The target is a subtilisin inhibitor domain-containing protein from Actinosynnema.

Target sequence: MHAKATGLLTALVVAGVVLTPQASAAEATWTDVELMVVHDHGSAVKARLICPPTEESTHPDSQAACAALDAVAGDLDALPVDDQAQCTYEWMPLTASATGMINGTSVQWERQYPNQCVLDSTTGVVFAVEASQPA

Starting antibody Fv, with heavy (HC) and light (LC) chains each numbered sequentially: VH: QVQLVQSGAEVKKPGSSVKVSCKASGGTFSNRRYSWVRQAPGQGLEWMGSIRASDGKTNYAQKFQGRVTITADESTSTAYMELSSLRSEDTAVYYCARNFHHQLDHWGQGTLVTVSS VL: DIQMTQSPSSVSASVGDRVTITCRASQGIDHGLNWYQQKPGKAPKLLIYAAKILESGVPSRFSGSGSGTDFTLTISSLQPEDFATYYCQQHYSSWTFGQGTKVEIK

Computed backbone of the complex, before any changes:
């Protein structure tokens, strides 16, 4: 089920001008994106993230992931960095990718990270997909 | 695409202060961290400090602690750097840059600040 | 602060040459090192982060290697647009930059 935001605009009429109430609804934007994390040894995990969440969404915490993505208007590069994370820079590289639709816009996004800790601290719950399907 | 546009060049006297602005567009501002880096003429790069726009939390390089103040205004998507007690060796181009974790992936055009008597 | 020492301070090379720039940290920094390119009159541009990861849009002739204290930026086949100054930067403790290496085309 899709949630829509509804807004109401009221025009005030003075001296012969008609009040025209206008309802505006923020158009619900659909997200359906495949999130994948590929390790340098070849193993991969993927999840389908659907916002608003449905049963087809396989992300381990779709509600939290959708909320996090909405908070940055779908900009994956703007996901909040956890400055308190104490990551080493051990070289255990992985690649995160997102392919599909975010907020009705086609996305093909990919970023490398030096290790899991840096990925987690950079992308939060959105790419927390390790409990999902092996690829 | 993210763009960082800085305020114009300034000429200052020793002992005064300068405040340089950096307006961000083309992306989200509030959850990002912004750094300031300067470059004296013919010299290398020097990191001064950073701010996270959403909560105003700053980190300053020890060299500038007490002289630099970095602020952000979410309503205008603008970061600011103020350097006080200016000396001639503070003559430099001052850059703002957006952090991506521990690297600077987008840079402003730079602001020349000249300190002379 | 961690001192970053680059060498050489400048290099003069021809188009097509392999150019190697080194950066040495005064203490171990794991892979906590970035490389930037700066052309005259322009802001720096990120090339490589985490010592080895190429930033999006950077040509594959650029590569980074090393860990700990000794790091290398390599340009496998120098192009005319690669004339610039190159800086390393550590982020292990209180960010510092190397002094730069100027690459000049013969």
């Amino acid at each position: 089920m899709h949630a829509k935001a509804t807004g109401l605009l009221t025009a005030l009429v003075v001296a012969g001008v008609v009040l025209t109430p206008q309802a505006s609804a923020a158009e619900a934007t659909w997200t359906d994106v495949e999130l994948m994390v590929v390790h340098d040894h070849g193993s991969a995990v993927k999840a389908r993230l659907i916002c608003p969440p449905t049963e087809e969404s396989t992300h381990p915490d779709s509600q939290a992931a959708c909320a996090a993505l909405d908070a940055v208007a779908g900009d994956l590069d703007a996901l909040p960095v956890d400055d308190q994370a104490q990551c080493t820079y051990e070289w255990m590289p992985l690649t995160a990718s997102a392919t599909g639709m975010i907020n009705g816009t086609s996305v093909q996004w990919e970023r490398q990270y030096p290790n899991q800790c840096v990925l987690d601290s950079t992308t939060g719950v959105v790419f927390a997909v390790e409990a999902s399907q092996p690829a | 695409q993210v763009q960082l546009v800085q305020s114009g060049a300034e000429v200052k006297k020793p002992g005064s202060s300068v405040k340089v602005s950096c307006k961000a567009s083309g992306g989200t501002f509030s959850n990002r961290r912004y750094s300031w880096v300067r470059q004296a003429p013919g010299q290398g790069l020097e990191w001064m400090g950073s701010i996270r726009a959403s909560d105003g939390k700053t980190n300053y390089a020890q060299k500038f602690q007490g002289r630099v103040t970095i602020t952000a205004d979410e309503s205008t998507s603008t970061a600011y750097m103020e350097l006080s007690s200016l000396r001639s060796e503070d003559t430099a181009v001052y850059y703002c840059a957006r952090n991506f974790h521990h690297q600077l992936d987008h840079w402003g055009q730079g602001t020349l600040v000249t300190v002379s008597s | 602060d961690i001192q970053m020492t680059q060498s050489p301070s400048s290099v003069s090379a021809s188009v097509g040459d392999r150019v190697t720039i080194t950066c040495r940290a005064s203490q171990g920094i794991d892979h906590g090192l970035n490389w930037y390119q700066q052309k005259p009159g322009k802001a720096p541009k990120l090339l490589i982060y985490a010592a080895k990861i190429l930033e999006s849009g950077v040509p594959s002739r650029f590569s980074g290697s090393g860990s700990g204290t000794d790091f290398t930026l390599t340009i496998s086949s120098l192009q005319p647009e690669d004339f610039a100054t190159y800086y390393c930067q550590q982020h292990y403790s209180s960010w510092t930059f190397g002094q730069g290496t100027k690459v000049e085309i013969k």

Every structure and binding outcome here is a computed prediction, and none is a measurement.

Is changing LC tyrosine 49 to serine and LC lysine 52 to glycine a downgrade from the starting design? Yes, a large one is predicted. LC Tyr49, a framework residue, hydrogen-bonds to the backbone of target Gln112, and LC Lys52 in CDR-L2 lies against target Trp91. The shorter replacements may be unable to reach either partner, but this candidate's structure is too uncertain to tell. The starting design remains the parent, the best so far.

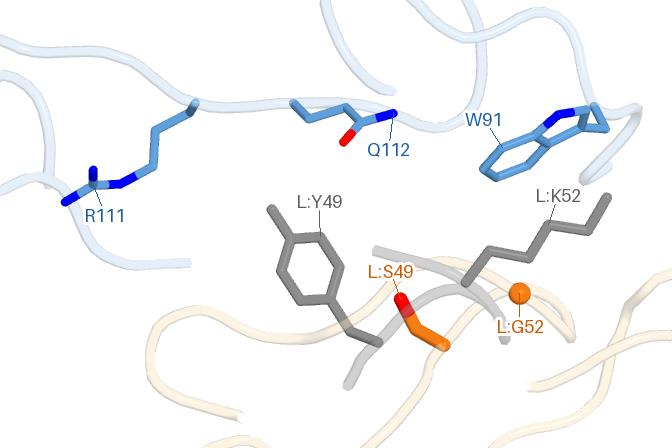
LC tyrosine 49 to serine and lysine 52 to glycine near target Trp91, Arg111 and Gln112, with old side chains gray, new ones orange and target residues blue. Here and below, any dashes link polar atoms that lie close in one sampled model; the description keeps to bonds found in a majority of the models.

Does changing HC threonine 28 to phenylalanine and LC histidine 91 to phenylalanine improve recognition? Yes, predicted recognition improves, and this candidate becomes the parent. Both positions keep their target partners: Val72 and Ala78 for HC Phe28 in CDR-H1, and Tyr89 for LC Phe91 in CDR-L3. Nonpolar rings plausibly suit these surfaces, though neither substitution can take the credit alone.

Nearby, HC Asn31 gains a hydrogen bond to the target backbone at Ala78, and HC Arg32 gains one at Leu79 while giving up its packing on Ala78. HC Phe100 shifts from target Arg111 to Val81.

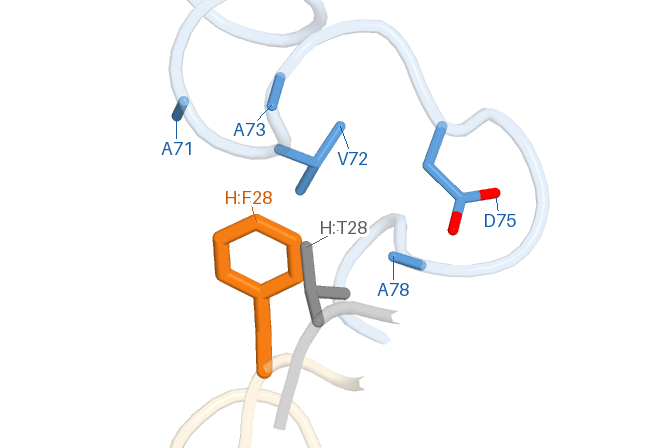
HC threonine 28 to phenylalanine near target Ala71, Val72 and Ala78.

Is HC asparagine 31 to tyrosine worth making? Probably not, as binding is predicted to fall. The tyrosine keeps this CDR-H1 position against target Pro80 and adds Val72, but loses the hydrogen bond to the Ala78 backbone. That bond may matter more than the extra packing, or than new contacts elsewhere, such as a hydrogen bond from HC His102 to target Tyr89.

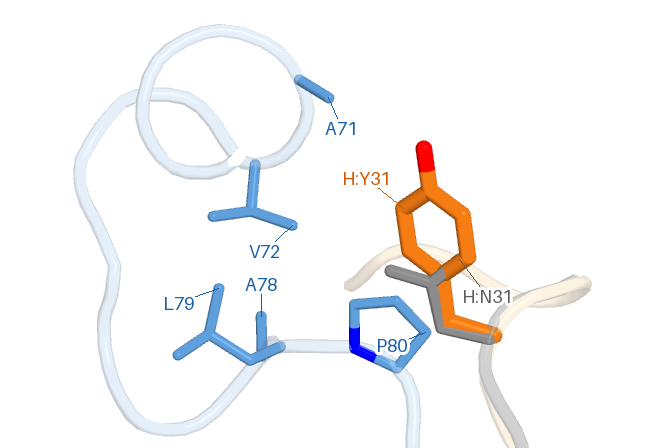
HC asparagine 31 to tyrosine near target Val72, Ala78 and Pro80.

Is LC histidine 31 to methionine with LC isoleucine 53 to phenylalanine better, worse or a tie? Worse, by prediction. LC His31 in CDR-L1 hydrogen-bonds to the backbone of target Tyr89 and rests against Tyr89 and Trp91. Methionine cannot donate that bond and only grazes Tyr89. In CDR-L2, LC Phe53 keeps target Trp91, Gln112 and Pro114 but loses Tyr113, while LC Ala50 comes off Pro114. Either substitution could be responsible.

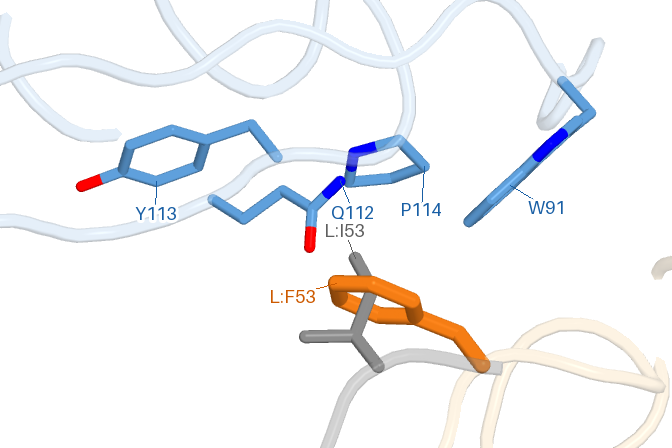
LC isoleucine 53 to phenylalanine near target Trp91, Gln112, Tyr113 and Pro114.

Should HC histidine 101 to phenylalanine count as a step down? No, it is a predicted upgrade and becomes the parent. The histidine, in CDR-H3, touches target Val81 and hydrogen-bonds to Ser121 and Thr122. Phenylalanine gives up those bonds but stays against the same residues, and also reaches Asp83, Cys87, Tyr89 and Val118. Filling this partly nonpolar hollow seems to be worth more than the polar contacts.

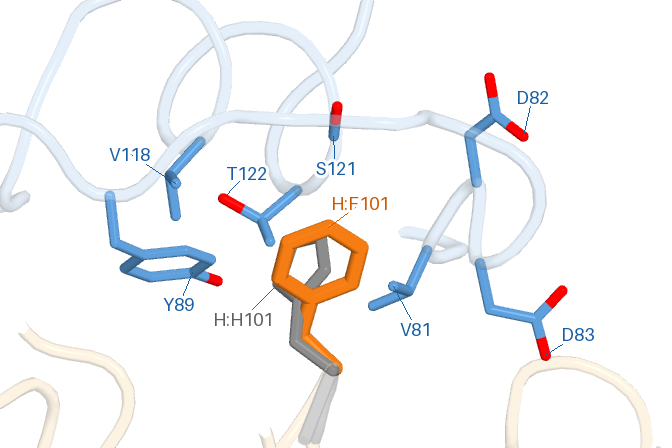
HC histidine 101 to phenylalanine among target Val81, Asp83, Tyr89, Val118, Ser121 and Thr122.

Does LC phenylalanine 91 to leucine help the antibody recognize its target? No, predicted recognition is about the same, so phenylalanine stays. Leucine also sits against target Tyr89, and LC His31 gains a backbone-to-backbone hydrogen bond with that residue. An aromatic ring appears to be optional at this position.

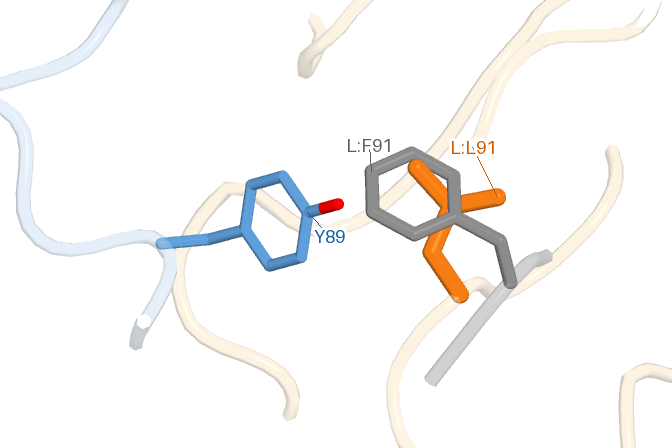
LC phenylalanine 91 to leucine beside target Tyr89.

Would LC alanine 50 to valine together with LC isoleucine 53 to valine pay off? Probably not, since predicted binding drops sharply. Both CDR-L2 positions keep target Pro114, but LC Val50 loses Tyr89 and LC Val53 loses Tyr113. HC Phe101 also slips off target Asp83 and Ser121. Adding bulk at one position while trimming the other may change how the whole antibody sits.

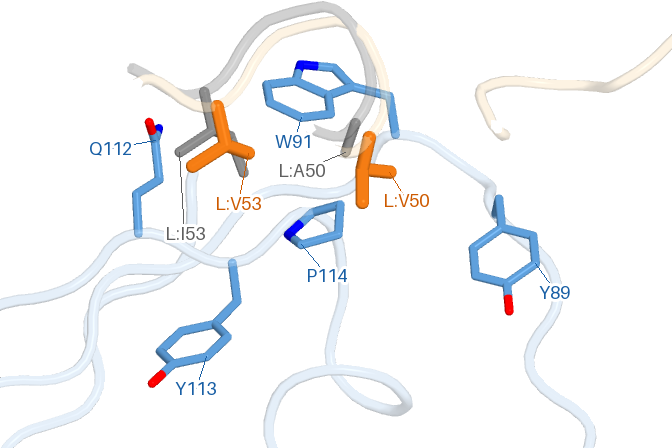
LC alanine 50 to valine and isoleucine 53 to valine near target Tyr89, Trp91, Tyr113 and Pro114.

How does LC glycine 32 to tyrosine compare with the parent? It is predicted to be worse. Glycine in this CDR-L1 position only brushes target Tyr89, whereas tyrosine packs against it, so the contacts do not explain the decline. The loop may need glycine's small size or backbone freedom.

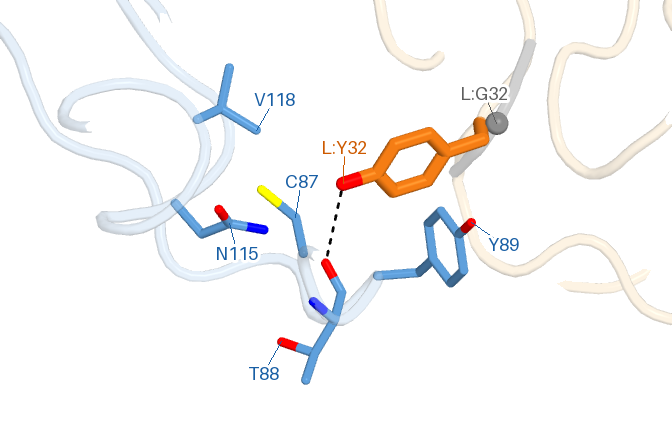
LC glycine 32 to tyrosine near target Thr88, Tyr89 and Val118.

Is LC aspartate 30 to phenylalanine a setback? Yes, a large predicted one. In the parent, this CDR-L1 aspartate lies against target Tyr89 and hydrogen-bonds to the backbone of Glu90. Phenylalanine keeps only the Tyr89 contact. A likely cost is leaving that backbone without its polar partner.

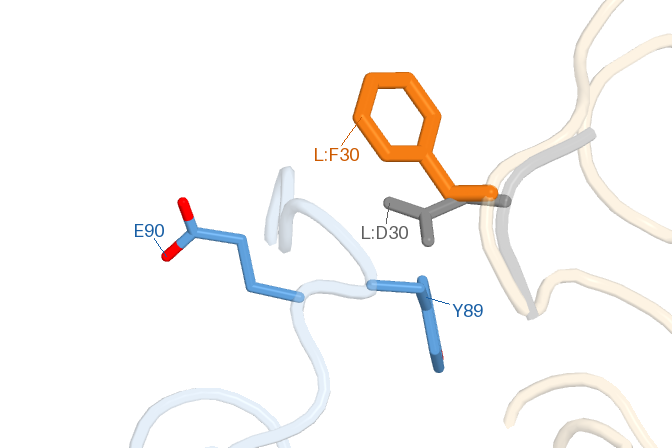
LC aspartate 30 to phenylalanine beside target Tyr89 and Glu90.

Does HC lysine 57 to tyrosine sharpen recognition? No, the prediction is essentially unchanged, and lysine stays. The lysine, in CDR-H2, only skims target Gln84, and tyrosine finds no lasting contact. HC Arg33 gains packing on target Asp83, but HC position 57 itself seems too peripheral to matter.

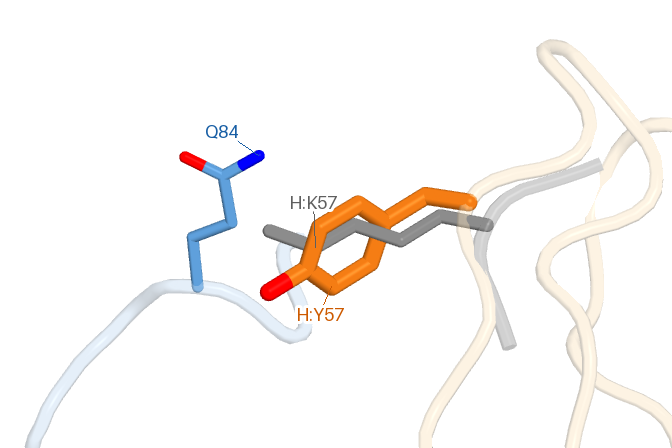
HC lysine 57 to tyrosine near target Gln84.

Is there anything to gain from LC isoleucine 53 to leucine? Not for binding, where little change is expected, so isoleucine stays. Leucine is the same size and keeps target Trp91, Gln112, Tyr113 and Pro114. The earlier phenylalanine and valine both lost Tyr113, which suggests that size matters here, though each came with another substitution.

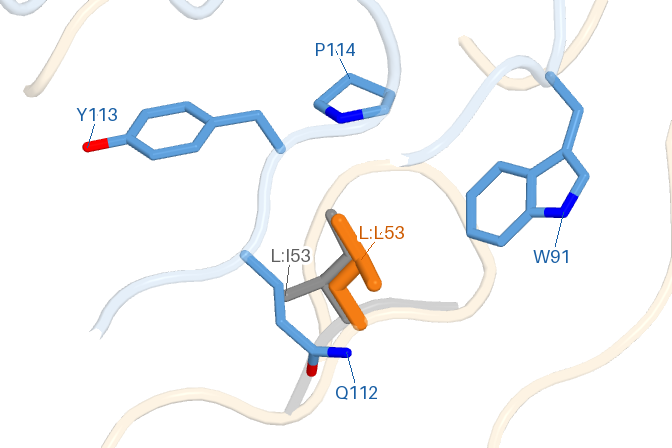
LC isoleucine 53 to leucine against target Trp91, Gln112, Tyr113 and Pro114.

Is LC alanine 50 to valine on its own a win, a loss or a draw? A predicted loss. Valine again keeps target Pro114 and loses Tyr89, as though its branched side chain cannot settle where alanine's methyl group fits. The decline is smaller than with both valines, so LC Val53 probably added to that earlier drop.

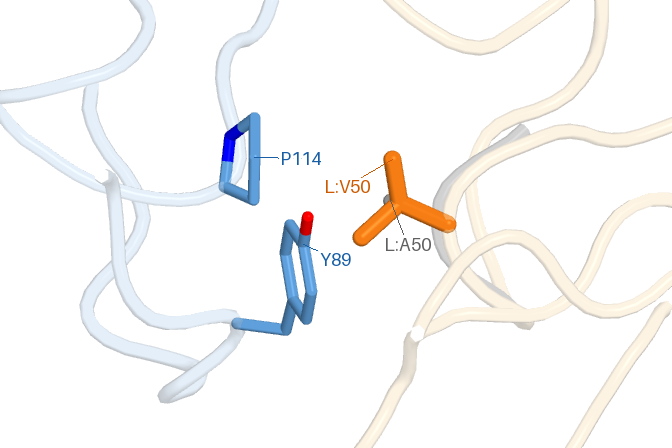
LC alanine 50 to valine near target Tyr89 and Pro114.

Does HC glutamine 103 to glutamate leave the design worse off? No, an improvement is predicted, and this candidate becomes the parent. The glutamine, in CDR-H3, has no stable partner on the target. Glutamate has nearly the same shape, and its negative charge forms a salt bridge with target Arg111, the likely source of the gain. Meanwhile HC Arg33 settles against target Asp83, HC Phe100 leaves Val81, and HC Phe101 leaves Cys87.

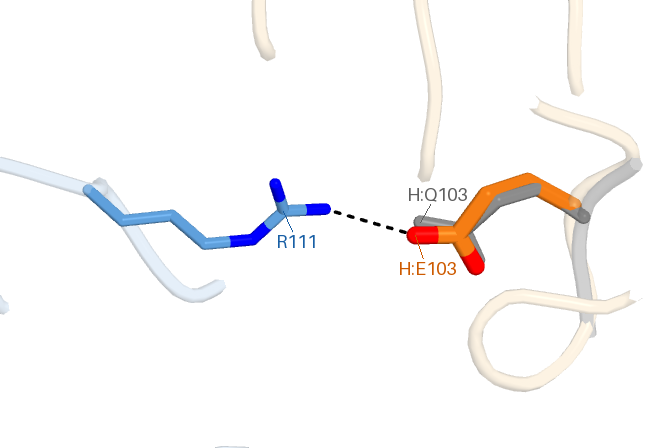
HC glutamine 103 to glutamate beside target Arg111.

Do HC lysine 57 to asparagine and LC lysine 52 to leucine strengthen recognition? No, predicted recognition holds about level, and both lysines stay. HC Asn57 makes a glancing contact with target Gln84 where this parent's lysine makes none, and HC Arg33 loses its packing on target Asp83. LC Leu52 lies against target Trp91 as lysine does, suggesting that the indole ring needs only a hydrocarbon surface from this position.

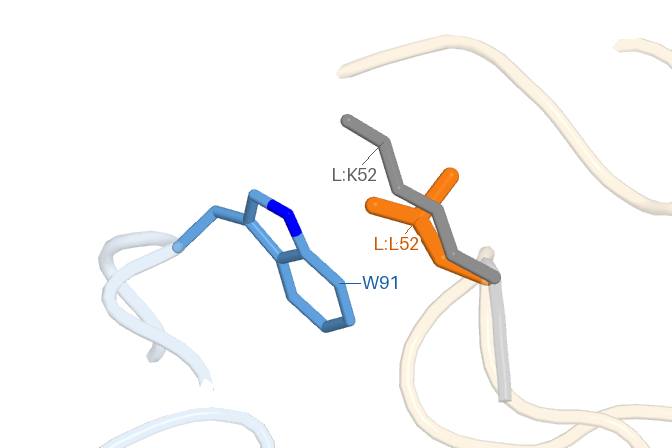
LC lysine 52 to leucine beside target Trp91.

Is HC arginine 32 to histidine worthwhile? Probably not, as weaker binding is predicted. The arginine reaches from CDR-H1 to hydrogen-bond with the target backbone at Asp77 and Leu79. Histidine, apparently too short, makes neither bond and only brushes that stretch. HC Arg33 also loses its packing on target Asp83, and a regained salt bridge between LC Glu55 and target Arg111 does not compensate.

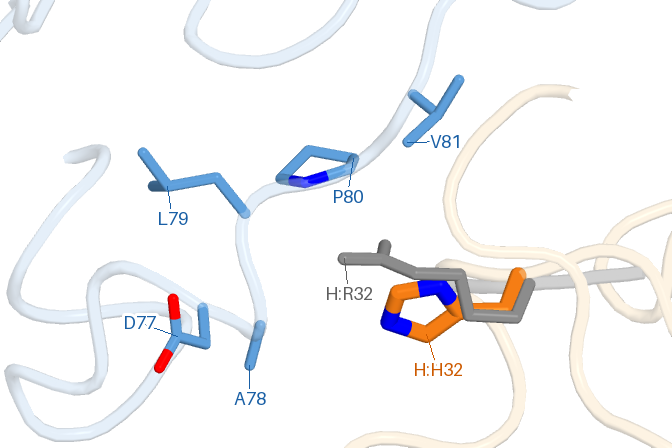
HC arginine 32 to histidine near target Asp77, Ala78 and Leu79.

Where does HC phenylalanine 100 to glutamine land against the parent? It is a predicted tie, so phenylalanine stays. The ring, in CDR-H3, rests on target Arg111 and Thr122, while glutamine only lightly touches Asp77, Val81 and Arg111. The lost packing costs little, and the contacts do not show why.

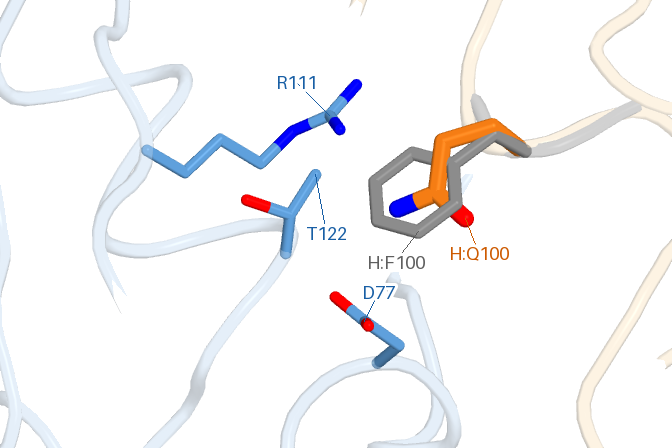
HC phenylalanine 100 to glutamine near target Asp77, Arg111 and Thr122.

The best design overall carries HC threonine 28 to phenylalanine, HC histidine 101 to phenylalanine, HC glutamine 103 to glutamate and LC histidine 91 to phenylalanine. It is predicted to bind far better than the starting design, and its interface is modelled with confidence.

Final sequence: VH: QVQLVQSGAEVKKPGSSVKVSCKASGGFFSNRRYSWVRQAPGQGLEWMGSIRASDGKTNYAQKFQGRVTITADESTSTAYMELSSLRSEDTAVYYCARNFFHELDHWGQGTLVTVSS VL: DIQMTQSPSSVSASVGDRVTITCRASQGIDHGLNWYQQKPGKAPKLLIYAAKILESGVPSRFSGSGSGTDFTLTISSLQPEDFATYYCQQFYSSWTFGQGTKVEIK

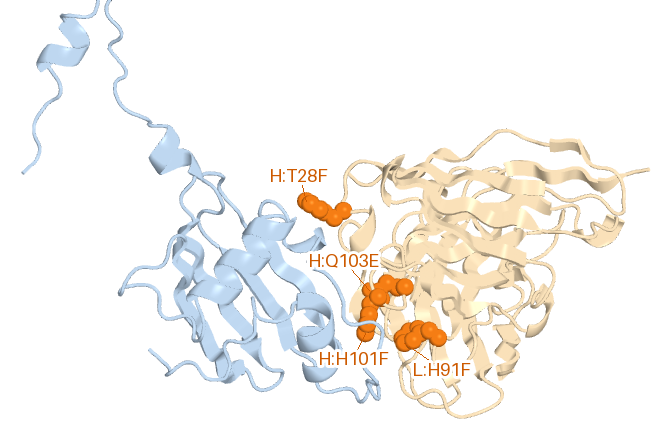
The whole final complex, with the target pale blue, the binder pale orange and side chains that differ from the start as orange spheres.

So what does this target want? The predictions favor an aromatic ring at HC 101, between target Val81, Tyr89 and Val118. They also favor the pairing of HC Phe28 on target Val72 and Ala78 with LC Phe91 on Tyr89, where leucine serves equally well. The LC fits best with a small alanine at 50, glycine at 32, and isoleucine or leucine at 53 against target Trp91 and Gln112 through Pro114.

Among polar groups, the predictions favor glutamate at HC 103 opposite target Arg111. HC Arg33 and Arg52 form salt bridges with target Asp83, though neither was varied. Side chains that hydrogen-bond to the target backbone look worth keeping: HC Asn31, HC Arg32 and LC Asp30, plus LC His31 and LC Tyr49, which were changed only alongside other substitutions. HC 57, HC 100 and LC 52 appear more tolerant. The main things to avoid are trading a backbone hydrogen bond for nonpolar packing and adding bulk at LC 32 or 50, beside target Tyr89.